The target is the transposase domain (DUF772) from Lachnospiraceae, in a stretch that may be one domain of a longer protein.
Target sequence: MLIQDYLDICDPVLTFDRFMGEIELEKYLKNIPQHYTGRLRYDPVSMLKTVLFGFMANGYISLRELEEQCRVNLRFMYLMNHQTPSYRTFGYFIDEGVGYKAFPRNVLRIFCNLFIRLL
Starting binder, a 90-residue minibinder and the first reference: MEINPFKQFLQSLVLSLESIDDDNAKAIIADIREALRAPGKKIDKMSKKQKKVFLKIKKLITKFFDSGKYLSKKSIDKEIKKVNKIIKEL

This is the structural model for those sequences.
Amino acid sequence: MLIQDYLDICDPVLTFDRFMGEIELEKYLKNIPQHYTGRLRYDPVSMLKTVLFGFMANGYISLRELEEQCRVNLRFMYLMNHQTPSYRTFGYFIDEGVGYKAFPRNVLRIFCNLFIRLL
Amino acid sequence: MEINPFKQFLQSLVLSLESIDDDNAKAIIADIREALRAPGKKIDKMSKKQKKVFLKIKKLITKFFDSGKYLSKKSIDKEIKKVNKIIKEL
């Protein structure tokens, strides 16, 4: 049973996921396989979408709140395919999967691109 | 909840401003200048409120960067407060 079966077809997370499909998210990720370090065992595109959705939904979201949302919120469950990375895993993803110095720059580039595309 | 790409774009500008330090300032400033330039090509597609807020923030940040004040963390924090105040007008 797919998580989207429990969401309204007009749910904001489904709209967000369609928008993210317009952007080549892979180019904002370092080429580090999830199993390479043992800490990036989740799909990095799913991780990036989840982090970006948390930022979009609340304007800011802590790593601990991200972890909680993946556990209790159908929208976050949908983006993470029912997986629940710890807040430390999200921290490692930001620091190593994206790159600590690149992360705010890539967030800006992604949301700028999204805004332009939707004008 | 409603998806608001313009508000999220503006909040991502703040995130980039917060990340400025001595060894990345030039690169981040270039990214922010481009992020303000590129949407400006479609300014006629923006709503009246989006256009007003966008032009206010563009002018404010451009003046801040031209002044060289971004070399001070206290000045960056003051600039972020000004930007956040404008974002709240949305």
Every structure and every effect on binding described here is computed; none has been measured in an experiment.

For p.Ile3Phe/p.Leu15Phe, the model expects binding to rise, so this mutant becomes the reference. Residue 3 lies in the binder's N-terminal loop, where Ile3 touches target Pro12, Phe19 and Met56. Phe3 keeps these and adds Thr15, Phe16, Leu114 and Leu118. On helix 1, Leu15 meets target Pro104 and Val107; Phe15 also reaches Phe55, Tyr60 and Phe103. The larger nonpolar rings probably cover more of a greasy surface, though the two mutations are not separated.

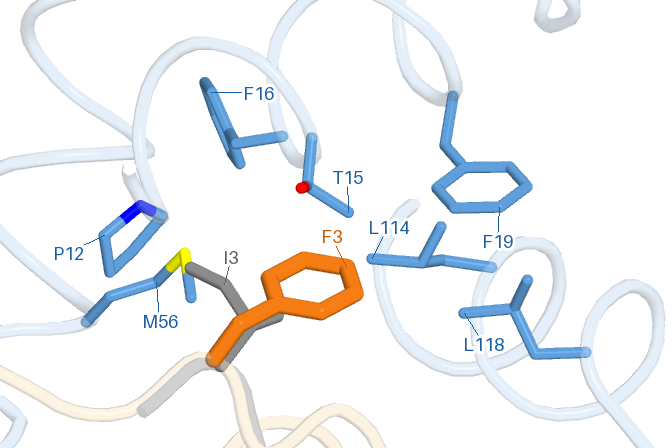
p.Ile3Phe, with the old side chain in gray, the new one in orange and target residues Pro12, Thr15, Phe16, Phe19, Met56, Leu114 and Leu118 in blue. Throughout, dashed lines are the polar contacts of just the one model drawn; the text goes by what most predictions agree on, which may be fewer bonds.

From what the model says, p.Phe3Ile/p.Phe15Tyr/p.Ser19Ala likely diminishes binding, and the reference stays. Ile3 gives up target Phe16, Leu114 and Leu118. Tyr15 keeps most of its neighbors but loses Tyr60, and it brings a polar hydroxyl to a mostly nonpolar site. Ala19, further along helix 1, still touches Pro104 as Ser19 does. The smaller side chain at position 3 may account for part of the predicted loss.

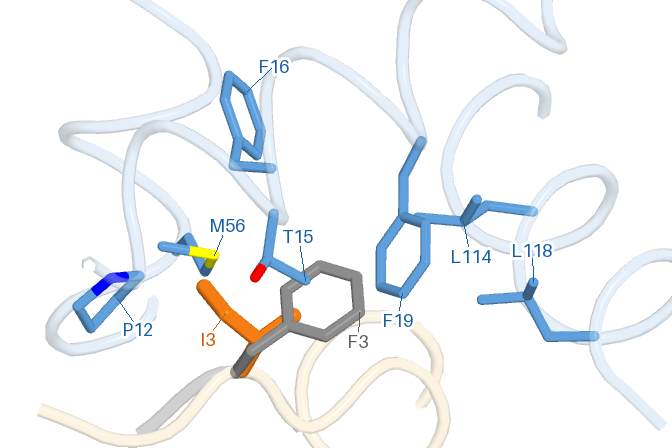
p.Phe3Ile beside target residues Pro12, Thr15, Phe16, Phe19, Met56, Leu114 and Leu118.

Computed p.Leu13Phe/p.Glu18Leu/p.Gln50Trp vs. the reference: the outcome is strongly negative for binding, and the reference stays. In the reference, Leu13 on helix 1 rests against target Leu108, Glu18 has no lasting contact, and Gln50 on helix 3 only grazes Phe115 and Leu119. The model finds no reliable placement for this mutant, so its new contacts cannot be read. Three larger or greasier side chains arrive together, and the cause stays open.

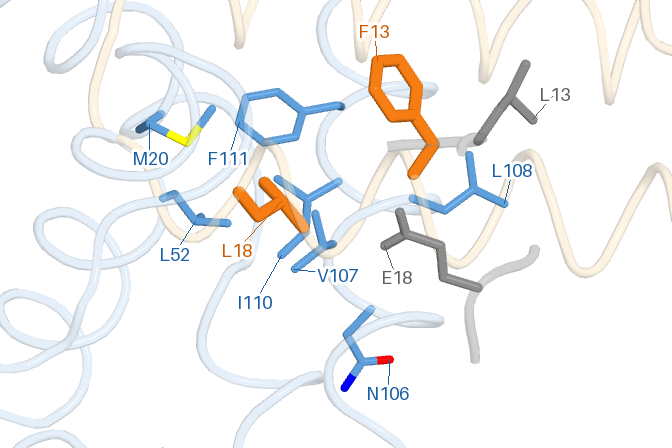
p.Leu13Phe and p.Glu18Leu, laid onto the earlier design's pose, with target residues Met20, Leu52, Asn106, Val107, Leu108, Ile110 and Phe111.

Upon p.Glu2Ser/p.Phe15Arg, the complex with the target is predicted to form less readily, and the reference is kept. Residue 2, in the N-terminal loop, has only a marginal contact with target Met56 before and after. Phe15 sits among Phe55, Tyr60, Phe103, Pro104 and Val107, whereas Arg15 keeps only Phe55 and gains a hydrogen bond to the backbone of Gly59. A charged side chain probably makes a poor substitute for a nonpolar ring here.

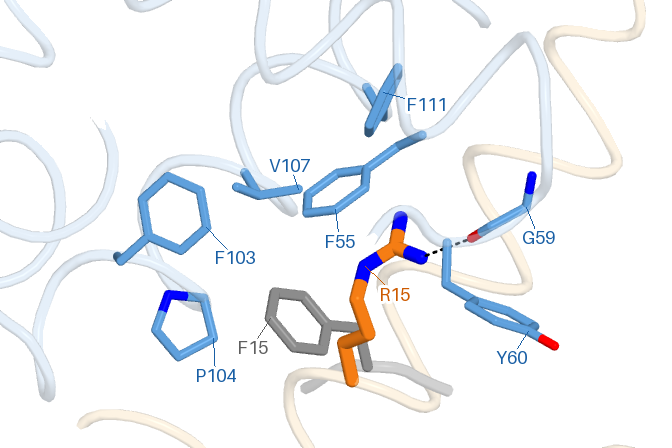
p.Phe15Arg with target residues Phe55, Gly59, Tyr60, Phe103, Pro104, Val107 and Phe111.

The predicted outcome of p.Ser16Thr/p.Asp23Glu/p.Ile28Arg for engagement of the target is no real change, so the reference stays. On helix 1, Ser16 hydrogen-bonds to the backbone of target Pro104; Thr16 loses that bond and touches Leu108. In the loop after it, Asp23 has a salt bridge with Lys101 that Glu23 does not keep. On helix 2, Ile28 leans on Arg105, while Arg28 hydrogen-bonds to the backbone of Lys101 and touches Pro104. Gains and losses may roughly cancel.

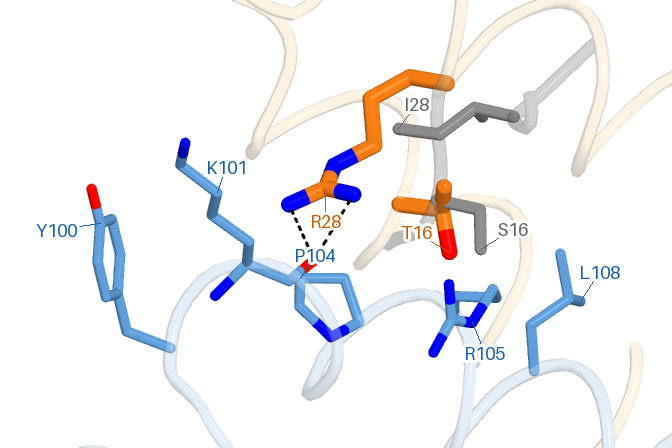
p.Ser16Thr and p.Ile28Arg with target residues Tyr100, Lys101, Pro104, Arg105 and Leu108.

Binding-wise, the p.Phe6Val/p.Gln11Lys/p.Asp31Gln variant is predicted to be severely impaired, and the reference stays. On helix 1, Val6 still meets target Phe115 but is smaller than Phe6, and Lys11 trades Phe55 for a hydrogen bond to the backbone of Met56. On helix 2, Asp31 forms salt bridges with Arg105 and Arg109. Gln31 has no charge to pair with them, and offers a hydrogen bond to the backbone of Arg105 instead. That lost charge pairing is a plausible contributor, not a proven one.

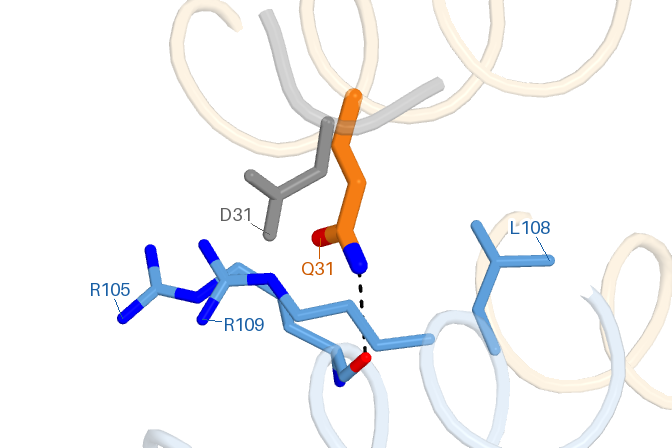
p.Asp31Gln with target residues Arg105, Leu108 and Arg109.

For p.Gln8Leu/p.Phe9Glu/p.Ala35Gly, the model expects binding to fall sharply; the reference is unchanged. Leu8, on helix 1, loses the hydrogen bond from Gln8 to the backbone of target Met56 but still touches Met56 and Phe111. Phe9 lies against Leu108, Phe111, Cys112 and Phe115, and Glu9 keeps all but Leu108. On helix 2, Gly35 nearly loses touch with Leu108 and Cys112. Placing the negative charge of Glu9 among nonpolar neighbors probably costs binding.

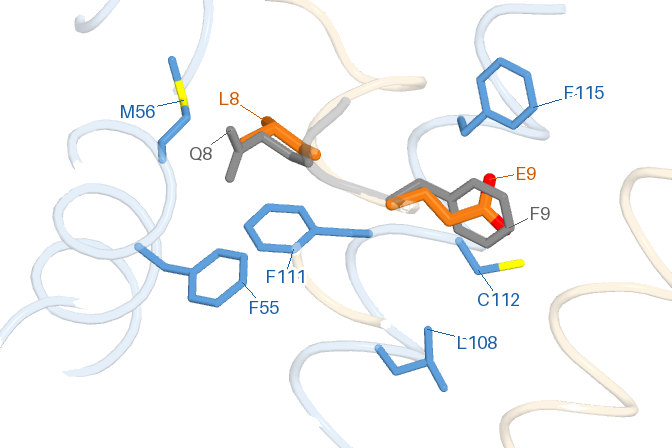
p.Phe9Glu and p.Gln8Leu with target residues Phe55, Met56, Leu108, Phe111, Cys112 and Phe115.

From what the model says, p.Glu2Arg/p.Ile32Lys likely diminishes binding by a large margin, so the reference stays. Arg2 loses Glu2's marginal contact with target Met56, and Lys32, on helix 2, grazes Leu108 just as Ile32 does. Elsewhere, Phe3 drops Pro12 and Ala35 drops Cys112. These small changes do not explain so large a predicted loss.

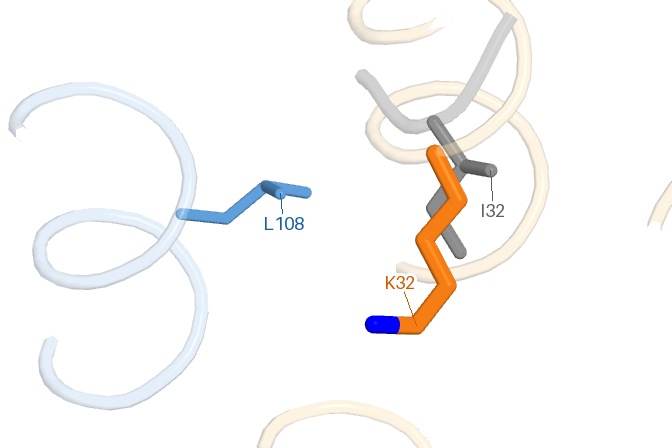
p.Ile32Lys with target residue Leu108.

Computed p.Ser12Asp/p.Asp31Trp vs. the reference: the outcome is strongly negative for binding, and the reference stays. Ser12, on helix 1, touches target Phe55, Val107, Leu108 and Phe111, and Asp31 pairs with Arg105 and Arg109. The model does not settle on a dependable placement for the mutant, so nothing can be said of its contacts. Trp31 cannot form Asp31's salt bridges, which may matter, but Asp12 changes at the same time.

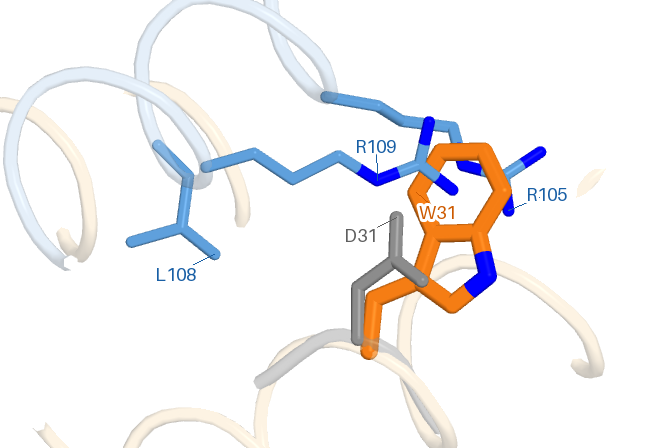
p.Asp31Trp, laid onto the earlier design's pose, with target residues Arg105, Leu108 and Arg109.

Upon p.Pro5Met/p.Asp23Trp/p.Ala27Tyr, the modelled complex forms less readily, and the reference is kept. Pro5, at the start of helix 1, touches target Leu114 and Leu118; Met5 adds Phe111 and Phe115. Trp23 gives up the salt bridge with Lys101, and Tyr27, on helix 2, makes fuller contact with Arg105 than Ala27. Meanwhile Phe3 loses Leu114 and Leu118. Met5 may be gaining ground partly at the expense of Phe3.

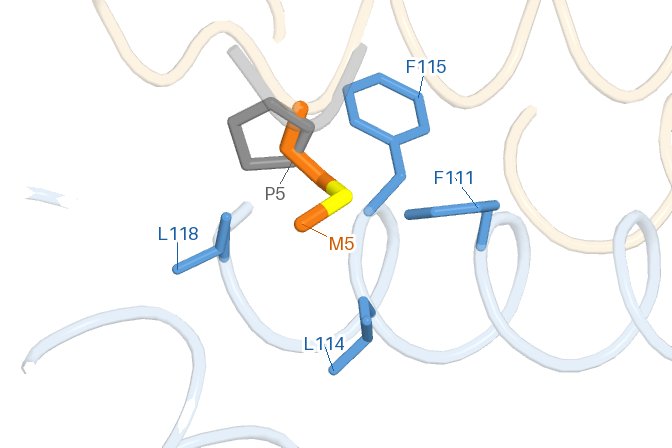
p.Pro5Met with target residues Phe111, Leu114, Phe115 and Leu118.

The predicted outcome of p.Gln8Leu/p.Ala27Asp/p.Pro39Val for engagement of the target is an improvement, and this mutant becomes the reference. Leu8 gives up the hydrogen bond to the backbone of Met56 but touches Phe55, Met56 and Phe111. Asp27 forms a salt bridge with target Arg105, which Ala27 only grazes. Val39, on helix 2, keeps Phe115 and Ile116 but not Cys112. The new charge pair is a likely contributor, although the three mutations are not separated.

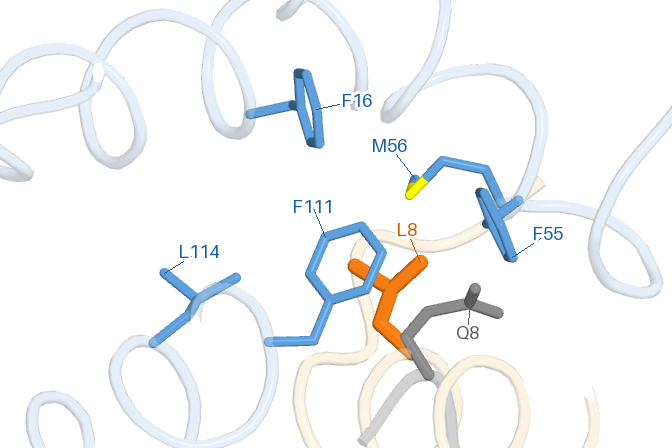
p.Gln8Leu with target residues Phe16, Phe55, Met56, Phe111 and Leu114.

Binding-wise, the p.Glu2Ser/p.Gln11Lys/p.Ser12Gly variant is predicted to be about unchanged, so the reference stays. Ser2 keeps Glu2's faint contacts with target Pro12 and Met56. Gln11 touches Asn58 and Gly59; Lys11 keeps Gly59 and hydrogen-bonds to the backbone of Phe55 and Met56. Gly12, having no side chain beyond hydrogen, only grazes Val107, Leu108 and Phe111. Lys11's new bonds may offset the contacts lost.

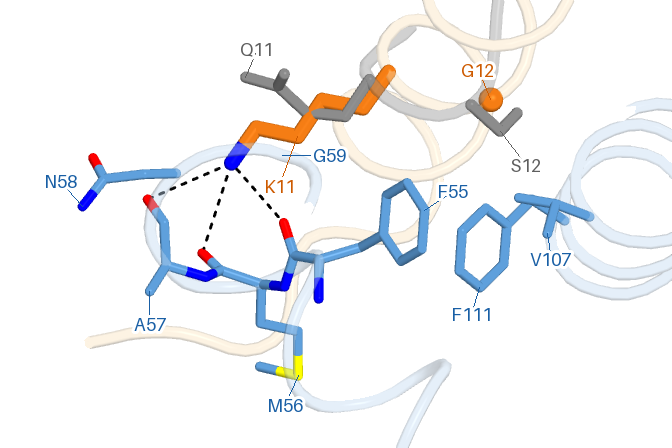
p.Gln11Lys and p.Ser12Gly with target residues Phe55, Met56, Ala57, Asn58, Gly59, Val107 and Phe111.

For p.Phe3Tyr/p.Phe6Tyr/p.Ile32Tyr, the model expects binding to fall sharply, and the reference stays. The whole binder shifts. Tyr3 keeps target Pro12 but exchanges its other neighbors for Phe53, Ala57 and Arg75. Tyr6 holds Phe115 and adds Phe111, Tyr32 sits more firmly on Leu108, and Met1 loses Pro12, Phe53 and Met56. The hydroxyl on Tyr3 probably suits the nonpolar pocket less well than plain Phe3.

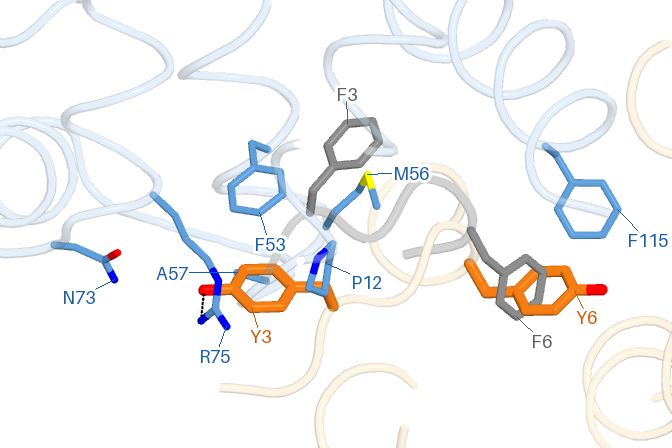
p.Phe3Tyr and p.Phe6Tyr, with the old binder laid onto the new pose and target residues Pro12, Phe53, Met56, Ala57, Asn73, Arg75 and Phe115.

From what the model says, p.Phe6Ile/p.Phe15Tyr/p.Lys42Asn likely diminishes binding, and the reference stays. Ile6 still touches target Phe115. Tyr15 again loses Tyr60 while keeping Phe55, Phe103, Pro104 and Val107. On helix 2, Lys42 spans Ile116 and Leu119, but the shorter Asn42 meets only Leu119. Lys7 also loses its hydrogen bond to the backbone of Ala57. Several small losses may add up.

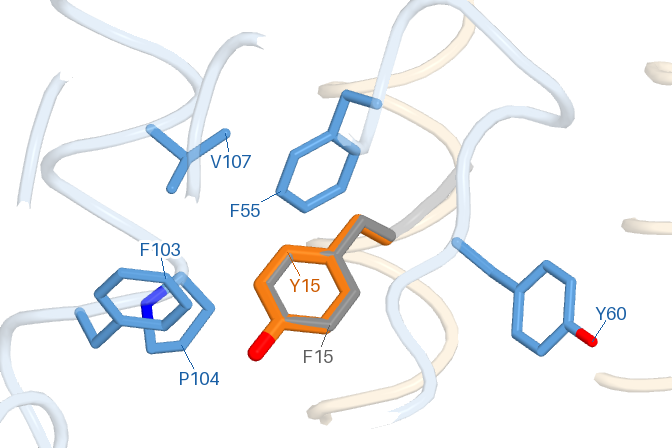
p.Phe15Tyr with target residues Phe55, Tyr60, Phe103, Pro104 and Val107.

Computed p.Glu2Met/p.Lys7Ala vs. the reference: the outcome is negative for binding, and the reference stays. Met2 loses Glu2's faint touch on target Pro12. Lys7, on helix 1, hydrogen-bonds to the backbone of Ala57, which the side chain of Ala7 cannot do. Pro5 also loses Leu114, Gln11 loses Asn58 and Phe15 loses Tyr60. The missing hydrogen bond may contribute, but it also vanishes in the Lys11/Gly12 mutant, where predicted binding holds.

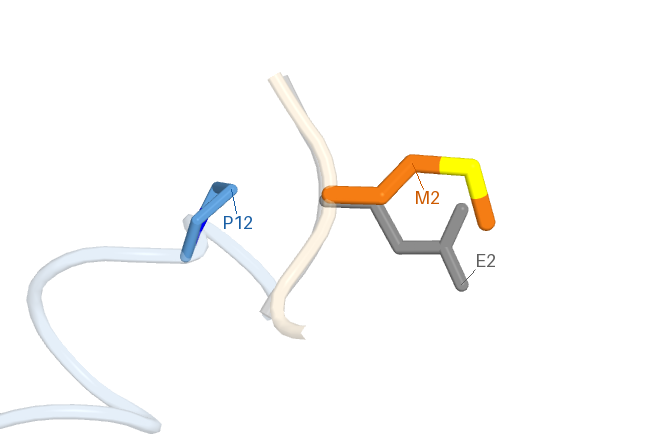
p.Glu2Met with target residue Pro12.

Upon p.Pro5Ile/p.Leu13Met/p.Val39Glu, the complex is predicted to form far less readily, and the reference stays. Ile5 keeps target Leu114, Phe115 and Leu118 and adds Phe111, while Met13 grazes Leu108 as Leu13 does. Glu39 touches Cys112, Phe115 and Ile116, and Phe3 loses Leu114 and Leu118. A negative charge beside Phe115 and Ile116 is probably unfavorable, though the mutations are not separated.

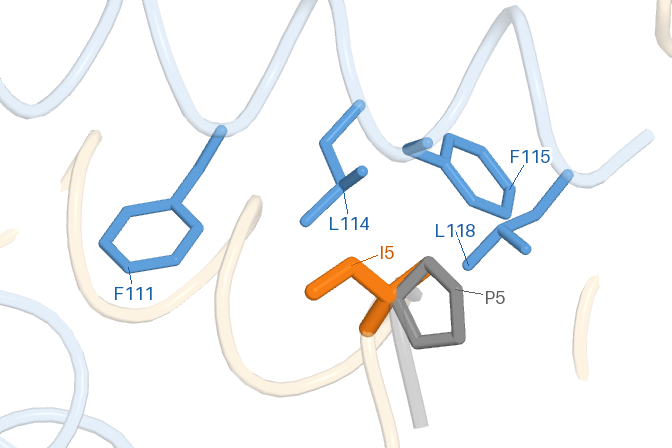
p.Pro5Ile with target residues Phe111, Leu114, Phe115 and Leu118.

The best design overall is therefore the reference set by p.Gln8Leu/p.Ala27Asp/p.Pro39Val, which also carries p.Ile3Phe/p.Leu15Phe, and it is predicted to bind better than the start.
Final binder: MEFNPFKLFLQSLVFSLESIDDDNAKDIIADIREALRAVGKKIDKMSKKQKKVFLKIKKLITKFFDSGKYLSKKSIDKEIKKVNKIIKEL

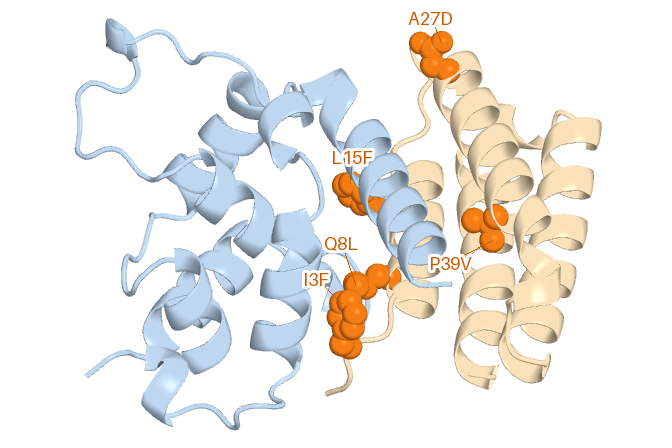
The whole final complex, with the target in pale blue, the binder in pale orange and the side chains that differ from the start as orange spheres.

For this target, the predictions favor a binder with a greasy face and a charged edge. Position 3 wants Phe, set among target Pro12, Phe16, Phe19, Met56, Leu114 and Leu118; mutants with the smaller Ile or the polar Tyr fare worse. Position 15 also wants Phe, near Phe55, Tyr60, Phe103, Pro104 and Val107, since every mutant carrying Tyr or Arg there loses ground. Phe6 and Phe9 look worth keeping against Phe115 and Phe111, and Leu8 and Val39 fit the nonpolar surface around them. On helix 2, acidic side chains at positions 27 and 31 suit target Arg105 and Arg109, and both mutants that remove Asp31 are predicted to be far worse. Positions 2, 11 and 12 look more forgiving, because Ser2, Lys11 and Gly12 together leave predicted binding level. What to avoid is acidic charge at positions 9 and 39, and probably changes at Pro5 and Leu13. Most of these mutations were modelled in company, so each lesson is a lead to test singly, not a settled rule.